Engineer: The target is the head-tail connector protein from Brevundimonas: MVLVTLAQAKAHLRLIEDDEDTYVEGLIAAATEHIETVCGPEFEEASSAQHYAALLMIGQWFDNRDEAVIPPAANALLRPFMLAF

The starting antibody Fv, numbered sequentially along each chain, is: VH: EVQLVQSGAEVKKPGASVKVSCKASGYTFTELIIHWVRQAPGQGLEWIGGIYPKSGTTKYRQKFQGRVTMTADTSTSTVYMELSSLRSEDTAVYYCARNNKIEYDGETLFGMDVWGQGTLVTVSS VL: DVQVTQSPSSLSASVGDRVTITCRSSQSLDDSPVFSSISWYLHKPGKAPQLLIYEESYRFSGVPDRFSGSGSGTDFTLTISSLQPEDFATYYCMQLGHDGSTFGQGTKVEIK

The predicted pose of the binder on its target:
């Protein structure tokens, strides 16, 4: 099961054209890597919370390309799944 | 009743290794991270690292990286911490502690709520 | 690496005194890209540490209400509103994070 597809990310960003597909794929990869890092690689029952947290991060980074900010709402959605060392 | 029970005291020479065990009971062993924390005489608490038993994922304090290995045996609900190349400054009481997920008002909160009794490791010539 | 600094390193107080211990983190909890929190522990010689406060301000089960925690960002405080004889101990703050946990150096509370 894929955490976020390109089509889902583009729908969230309201993108119709393909001009930014490579950039959006990079954002998907970055969001997925972040969630794997903080929650572990186990997505077999990927919750709607992890899915929406990824979309929030992608949206934040797409709109704010100079900043690597994790939206507070994304952190709140991820918290039950976090590996807290 | 949730418990963490550690193996007994050890006396080691410099250069040796020590392996301390921590047996968990009273909760689902695989769901919570186990931390290792030590206190040398006259010193404060020092975090060594932790292990997530479900996946075996570990994190270690950089100062211990390369000398410490943490493992988990899910069949016996036991974590182990092995510290190699022992020095006199490794003399300490070593604790295991679980990091519990505490539900409060719709939030998931974390705290080291249960600790083992401690294991004295003495490194002397 | 996150650094956590407690102040003071030790203090002397009498029964009934109000005691305040501070904890400063090198990284703000508010701006962390990964979950992080502050907790407080009590440690007496010969015993395992005991959780007092988790997540900055939540009192652990069975901890008397004279213990309170507060703070945000980089600055956190443990307050004991009226010191009791059983409260003479060393207190530690700890920052929990994804890359590991860090204890402050401890604050020894001694009887005057």
């Amino acid at each position: 099961m894929v955490l976020v597809t390109l089509a889902q990310a583009k729908a969230h960003l309201r993108l119709i054209e393909d001009d930014e597909d490579t950039y959006v794929e990079g954002l998907i990869a970055a969001a997925t890597e972040h969630i794997e890092t903080v929650c572990g690689p186990e997505f077999e029952e990927a919750s709607s919370a992890q899915h929406y947290a990824a979309l929030l991060m992608i949206g934040q980074w797409f709109d704010n390309r100079d900043e690597a900010v994790i939206p507070p709402a994304a952190n709140a959605l991820l918290r039950p799944f976090m590996l807290a060392f | 009743e949730v418990q963490l029970v550690q193996s007994g005291a050890e006396v080691k020479k410099p250069g040796a290794s020590v392996k301390v065990s921590c047996k968990a009971s009273g909760y689902t062993f695989t769901e919570l991270i186990i931390h290792w924390v030590r206190q040398a005489p006259g010193q404060g608490l020092e975090w060594i690292g932790g292990i997530y038993p479900k996946s075996g994922t570990t994190k270690y304090r950089q100062k211990f990286q390369g000398r410490v290995t943490m493992t988990a045996d899910t069949s016996t609900s036991t974590v182990y911490m092995e510290l190699s190349s022992l020095r006199s400054e490794d003399t300490a009481v070593y604790y295991c502690a679980r990091n519990n997920k505490i539900e409060y008002d719709g939030e998931t909160l974390f705290g080291m709520d249960v600790w083992g009794q401690g294991t004295l490791v003495t490194v002397s010539s | 690496d996150v650094q956590v600094t407690q102040s003071p390193s030790s203090l002397s107080a009498s029964v009934g005194d109000r005691v305040t211990i501070t904890c400063r983190s090198s990284q703000s909890l508010d701006d962390s890209p990964v979950f992080s929190s502050i907790s407080w522990y009590l440690h007496k010689p010969g015993k395992a540490p005991q959780l007092l406060i988790y997540e900055e301000s939540y009192r652990f089960s069975g901890v008397p209400d004279r213990f309170s925690g507060s703070g945000s960002g980089t600055d956190f405080t443990l307050t004991i509103s009226s010191l009791q004889p059983e409260d003479f101990a060393t207190y530690y703050c700890m920052q929990l994070g994804h890359d590991g946990s860090t204890f402050g150096q401890g604050t020894k509370v001694e009887i005057k």

Analyst: Every structure and effect on binding here is computed, not measured.

Engineer: My colleague expects light P33→F to weaken binding. Do the predictions agree?

Analyst: No, predicted binding is stronger. In CDR-L1, proline only grazes target H34, I70 and N75, whereas phenylalanine rests against target A68 and I70. The larger ring probably covers hydrophobic surface that proline cannot reach. This mutant becomes the current lead.

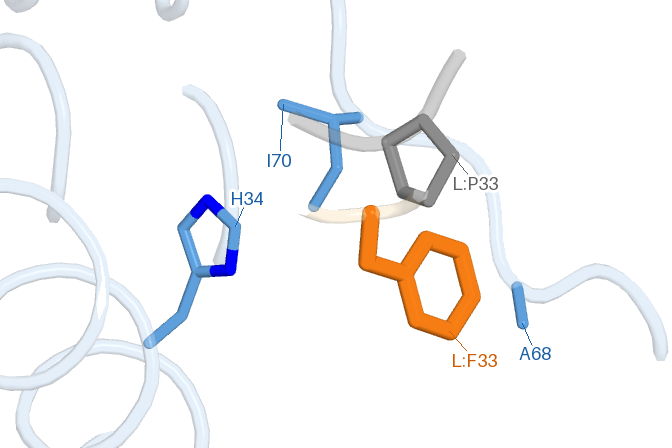
Light P33→F beside target H34, A68 and I70, with the old side chain gray, the new one orange and target residues blue. Here and below, any dashes link polar atoms that lie close in one sampled model; only those that persist from model to model count as bonds in the text.

Engineer: Is the modelled binder worse after heavy Y52→L and light G97→S?

Analyst: Yes, it is worse. Heavy Y52 lies against target L83, while the smaller leucine only brushes target L83 and F85. Serine keeps glycine's backbone hydrogen bond to target F85, but neighbouring light L96 loses its packing there. Either replacement could be responsible, and neither is kept.

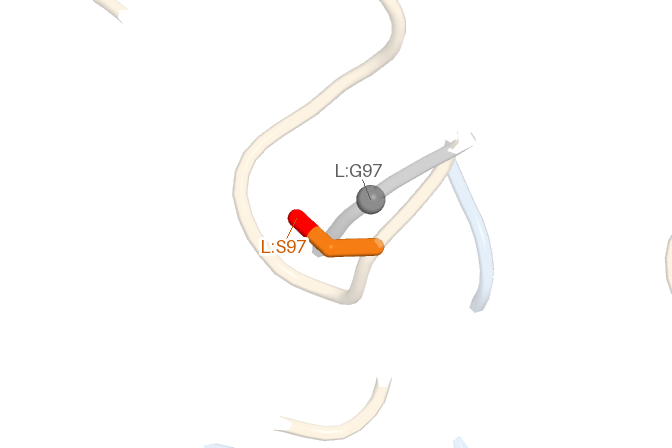
Light G97→S in close-up.

Engineer: Which way does predicted affinity move with heavy T108→D and light L96→G?

Analyst: Sharply downward, with no reliable pose. In the current lead, heavy T108 touches target R79 and P80 and hydrogen-bonds to that arginine through its backbone, while light L96 covers target A84 and F85. Glycine removes a hydrophobic side chain and aspartate may be costly to bury, but their effects cannot be separated.

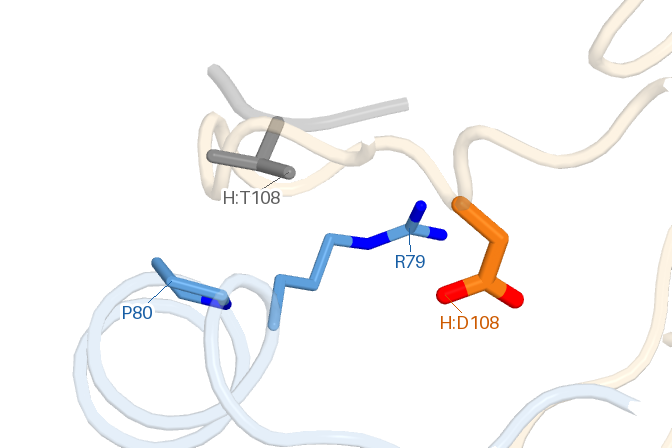
Heavy T108→D overlaid on the earlier pose, with target R79 and P80.

Engineer: Is my colleague right to expect poorer binding from heavy G50→L with light F35→M?

Analyst: Yes, predicted binding is far poorer, and the pose is uncertain. Heavy G50 sits just beside target F85, so leucine may crowd it. Methionine also replaces a flat ring that lies against target R79 and A84.

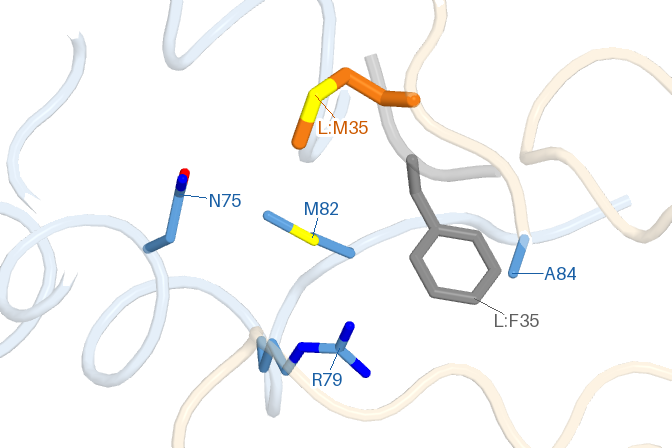
Light F35→M overlaid on the earlier pose, with target N75, R79, M82 and A84.

Engineer: Does heavy L109→V make a worse predicted binder than the current lead?

Analyst: Yes, much worse. Leucine only skims target R79, and valine makes no stable contact. However, neighbouring heavy T108 loses both its hydrogen bond and its packing with target R79. Valine branches close to the backbone, which may reshape CDR-H3.

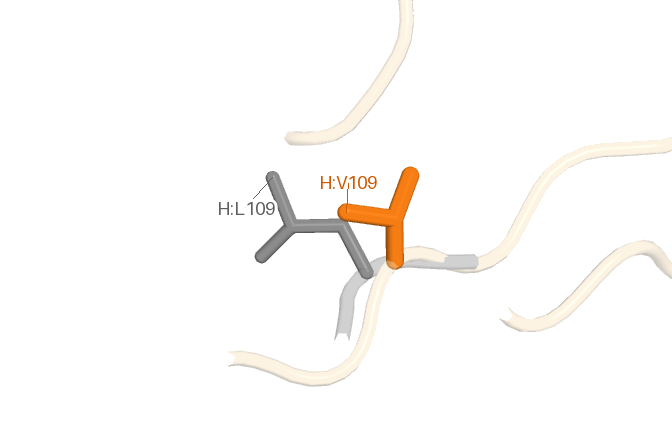
Heavy L109→V, with the earlier binder overlaid on the new pose.

Engineer: Where does computed affinity go with heavy F110→Y?

Analyst: Steeply down. Both rings touch target A84, and tyrosine adds a hydrogen bond to the backbone of target R79. Yet packing is lost between heavy W47 and target F85, and between heavy T108 and target R79. Accommodating the hydroxyl seems to cost more than its bond returns.

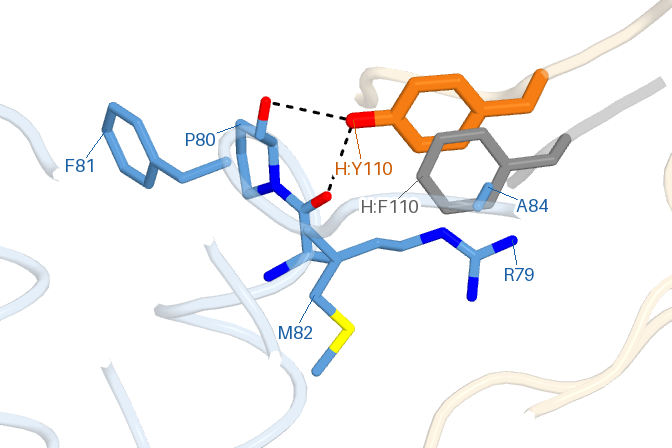
Heavy F110→Y with target R79, P80, F81, M82 and A84.

Engineer: My colleague suspects heavy K101→Y lowers predicted affinity. What is your view?

Analyst: Your colleague is right: it falls greatly, and no dependable pose emerges. Lysine donates a hydrogen bond to the backbone of target P80, an arrangement that a rigid, bulky tyrosine probably cannot reproduce.

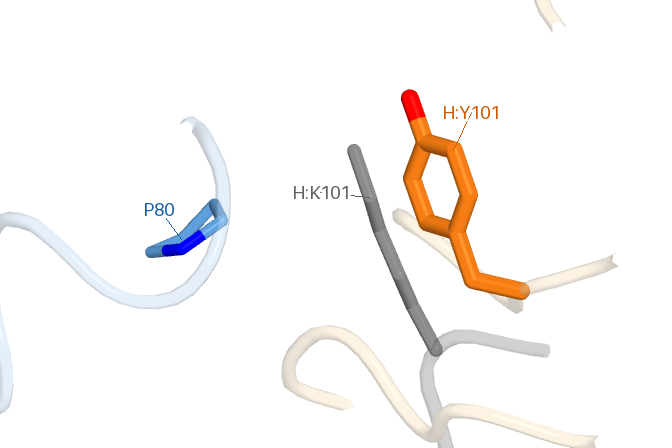
Heavy K101→Y with target P80.

Engineer: Is modelled binding worse after light G97→F?

Analyst: Yes, it is worse. The backbone hydrogen bond to target F85 survives, but the ring adds no contact, and light H98 comes away from target V38. CDR-L3 may need glycine's flexibility here.

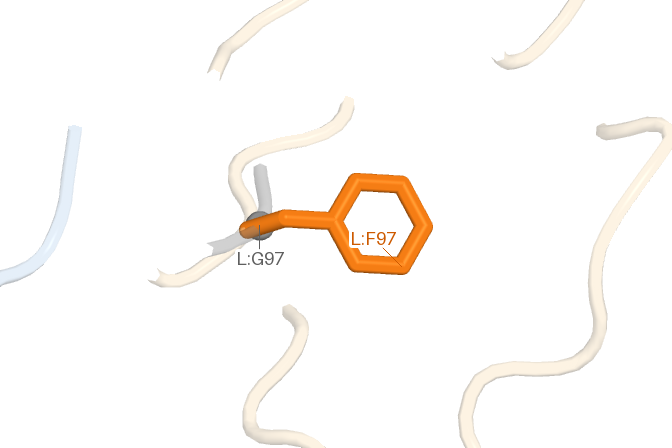
Light G97→F in close-up.

Engineer: Which direction does predicted affinity take when heavy F110→Y comes with light S101→D?

Analyst: Downward from the current lead. Tyrosine again bonds to target R79 and touches target A84, now reaching target M82 too. Aspartate keeps the backbone-to-backbone bond with target F85 but loses serine's second bond, plausibly because it lacks a hydroxyl donor. Light G97 also loses its bond to that residue. Aspartate's own effect on the outcome is not isolated.

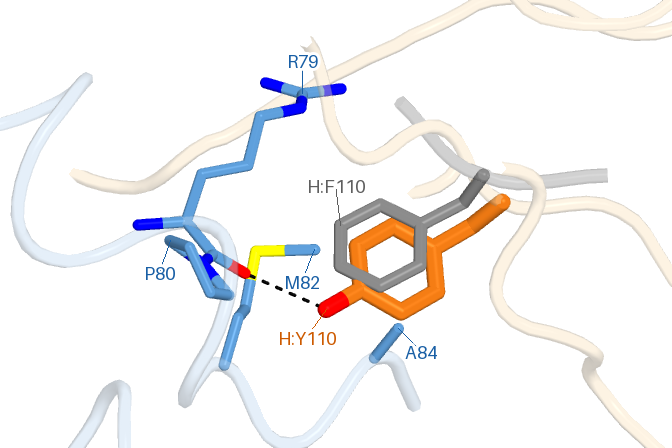
Heavy F110→Y with target R79, P80, M82 and A84.

Engineer: Is heavy G50→Y predicted to bind more poorly, as my colleague thinks?

Analyst: Yes, far more poorly, without a trustworthy pose. As with the earlier leucine, a large side chain probably takes the space that glycine leaves for target F85.

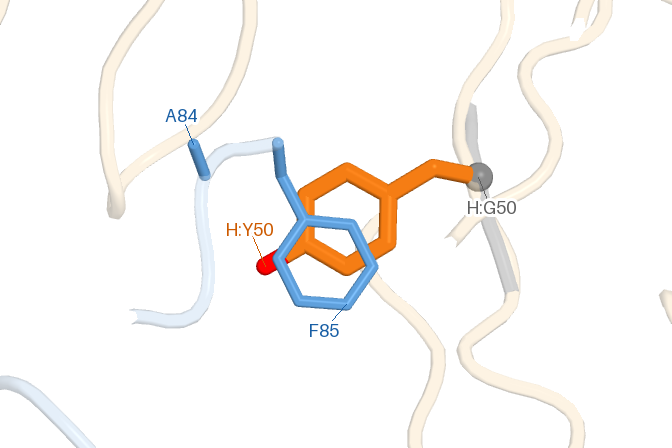
Heavy G50→Y overlaid on the earlier pose, with target A84 and F85.

Engineer: Do light G97→I and light H98→Y make a worse binder in the model?

Analyst: Yes, predicted binding weakens. Isoleucine keeps the backbone bond to target F85. Tyrosine preserves histidine's packing against target T37 and V38, but trades a hydrogen bond to target T37 for a backbone bond to target F85. Light F35 also leaves target A84. Losing glycine may again matter, though the pair leaves that open.

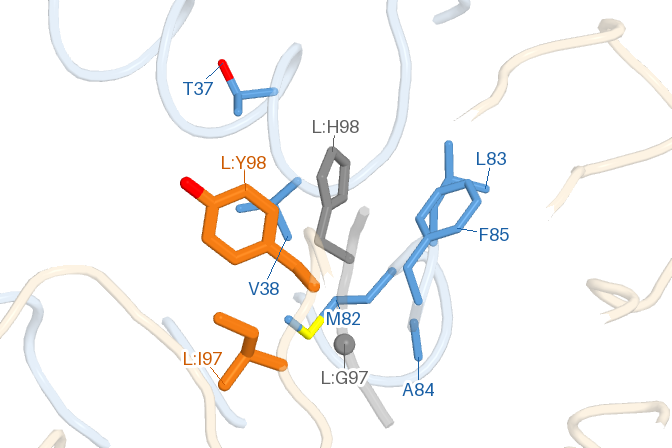
Light G97→I and H98→Y with target T37, V38 and M82 through F85.

Engineer: Which way does computed affinity move with light V34→F?

Analyst: Upward. Valine touches only target V38, while phenylalanine spans target H34 and V38, apparently covering more of that helix. Nearby, light S32 gains a hydrogen bond and packing with target I70, and the light F33 backbone bonds to target H34. These gains seem to outweigh contacts lost by light H98 and heavy W47. This mutant becomes the current lead.

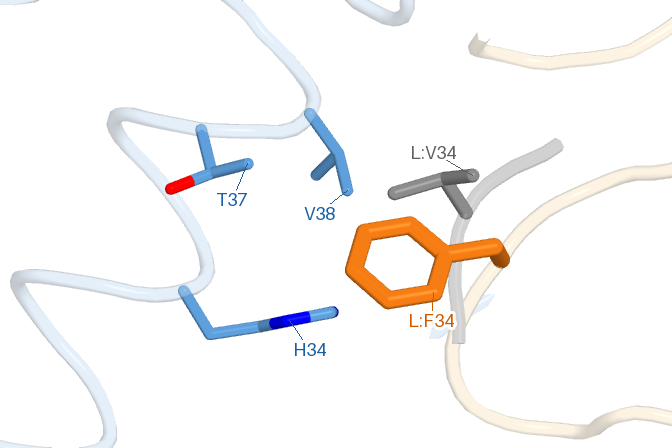
Light V34→F with target H34, T37 and V38.

Engineer: My colleague expects weaker binding from light I38→L. Is that so?

Analyst: Yes, predicted binding is far weaker, with no convincing pose. Isoleucine has no stable target contact, so the contacts do not explain this. It may support the shape of CDR-L1.

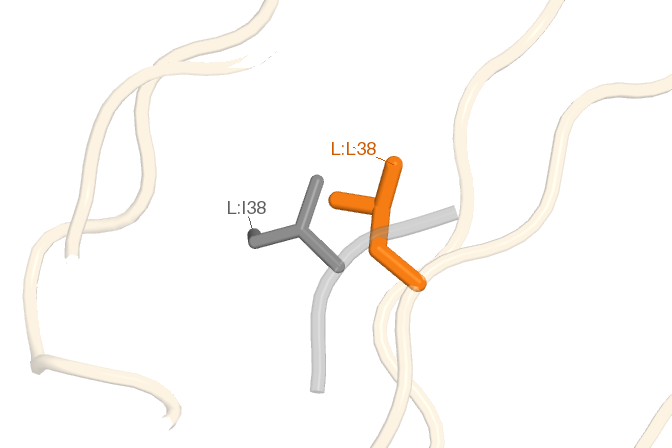
Light I38→L in close-up.

Engineer: Is predicted binding worse with heavy I33→F and heavy L109→D?

Analyst: Yes, much worse, and the pose is unresolved. Heavy I33 fits against target L83, A84 and F85, where a ring may be too bulky. Aspartate might seem suited to target R79, which leucine grazes, but this pair cannot reveal its separate effect.

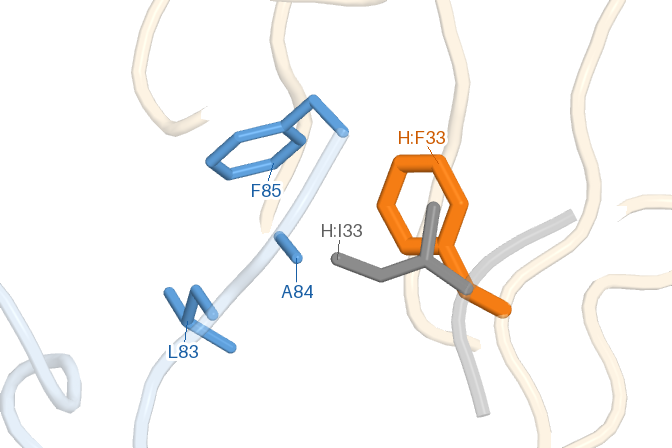
Heavy I33→F with target L83, A84 and F85.

Engineer: Where does modelled affinity go with heavy L109→K and light F33→W?

Analyst: Upward. Tryptophan keeps phenylalanine's contacts with target H34, A68 and I70, exchanges target V69 for W61, and adds a hydrogen bond to the backbone of target A68. Its broader ring and NH donor plausibly suit this patch. Lysine puts a like charge near target R79, yet heavy E107 gains a salt bridge to that arginine. Neither replacement can take sole credit, and both enter the current lead.

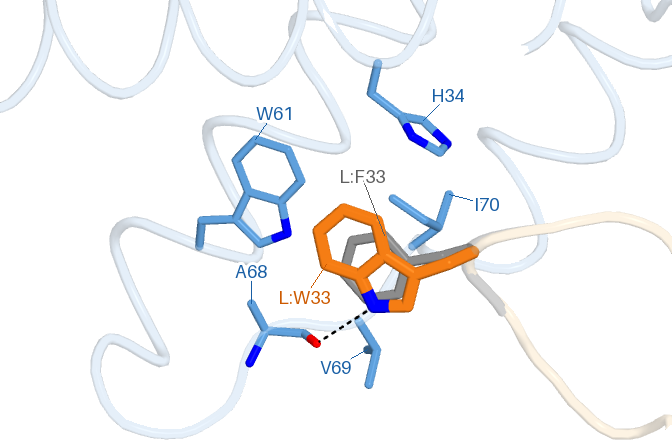
Light F33→W with target H34, W61, A68, V69 and I70.

Engineer: Do heavy Y104→V and light E56→N weaken predicted binding, as my colleague believes?

Analyst: No, it is comparable. Neither position holds a stable target contact before or after, although light L96 loses its packing with target A84. The current lead stays.

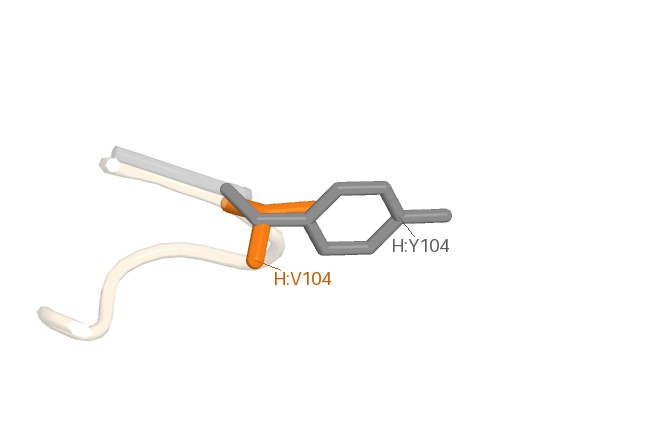
Heavy Y104→V in close-up.

Engineer: Which design comes out best overall?

Analyst: The one carrying light P33→W, light V34→F and heavy L109→K, predicted to bind far better than the start, with a confidently modelled interface: VH: EVQLVQSGAEVKKPGASVKVSCKASGYTFTELIIHWVRQAPGQGLEWIGGIYPKSGTTKYRQKFQGRVTMTADTSTSTVYMELSSLRSEDTAVYYCARNNKIEYDGETKFGMDVWGQGTLVTVSS VL: DVQVTQSPSSLSASVGDRVTITCRSSQSLDDSWFFSSISWYLHKPGKAPQLLIYEESYRFSGVPDRFSGSGSGTDFTLTISSLQPEDFATYYCMQLGHDGSTFGQGTKVEIK

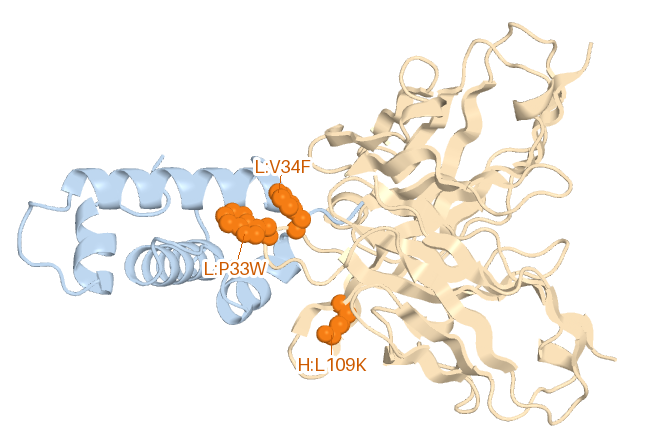
The whole final complex, with the target pale blue, the binder pale orange and side chains that differ from the start as orange spheres.

Engineer: What does this target want from a binder?

Analyst: The predictions favor large aromatics in CDR-L1: tryptophan at light 33 against target H34, W61, A68 and I70, and phenylalanine at light 34 against target H34 and V38.

They also favor preserving the fit around the target's tail, L83 to F85. Heavy I33, Y52 and F110 and light F35 and L96 supply hydrophobic packing, while heavy N99 and light G97 and S101 hydrogen-bond to its backbone. Target R79 and P80 take polar partners, with salt bridges from light E55 and heavy E107 to the arginine, and hydrogen bonds from heavy T108 and K101.

They disfavor bulk in place of heavy G50 or light G97, and tyrosine at heavy 101. Even conservative replacements, namely heavy F110→Y, heavy L109→V and light I38→L, carry large predicted costs.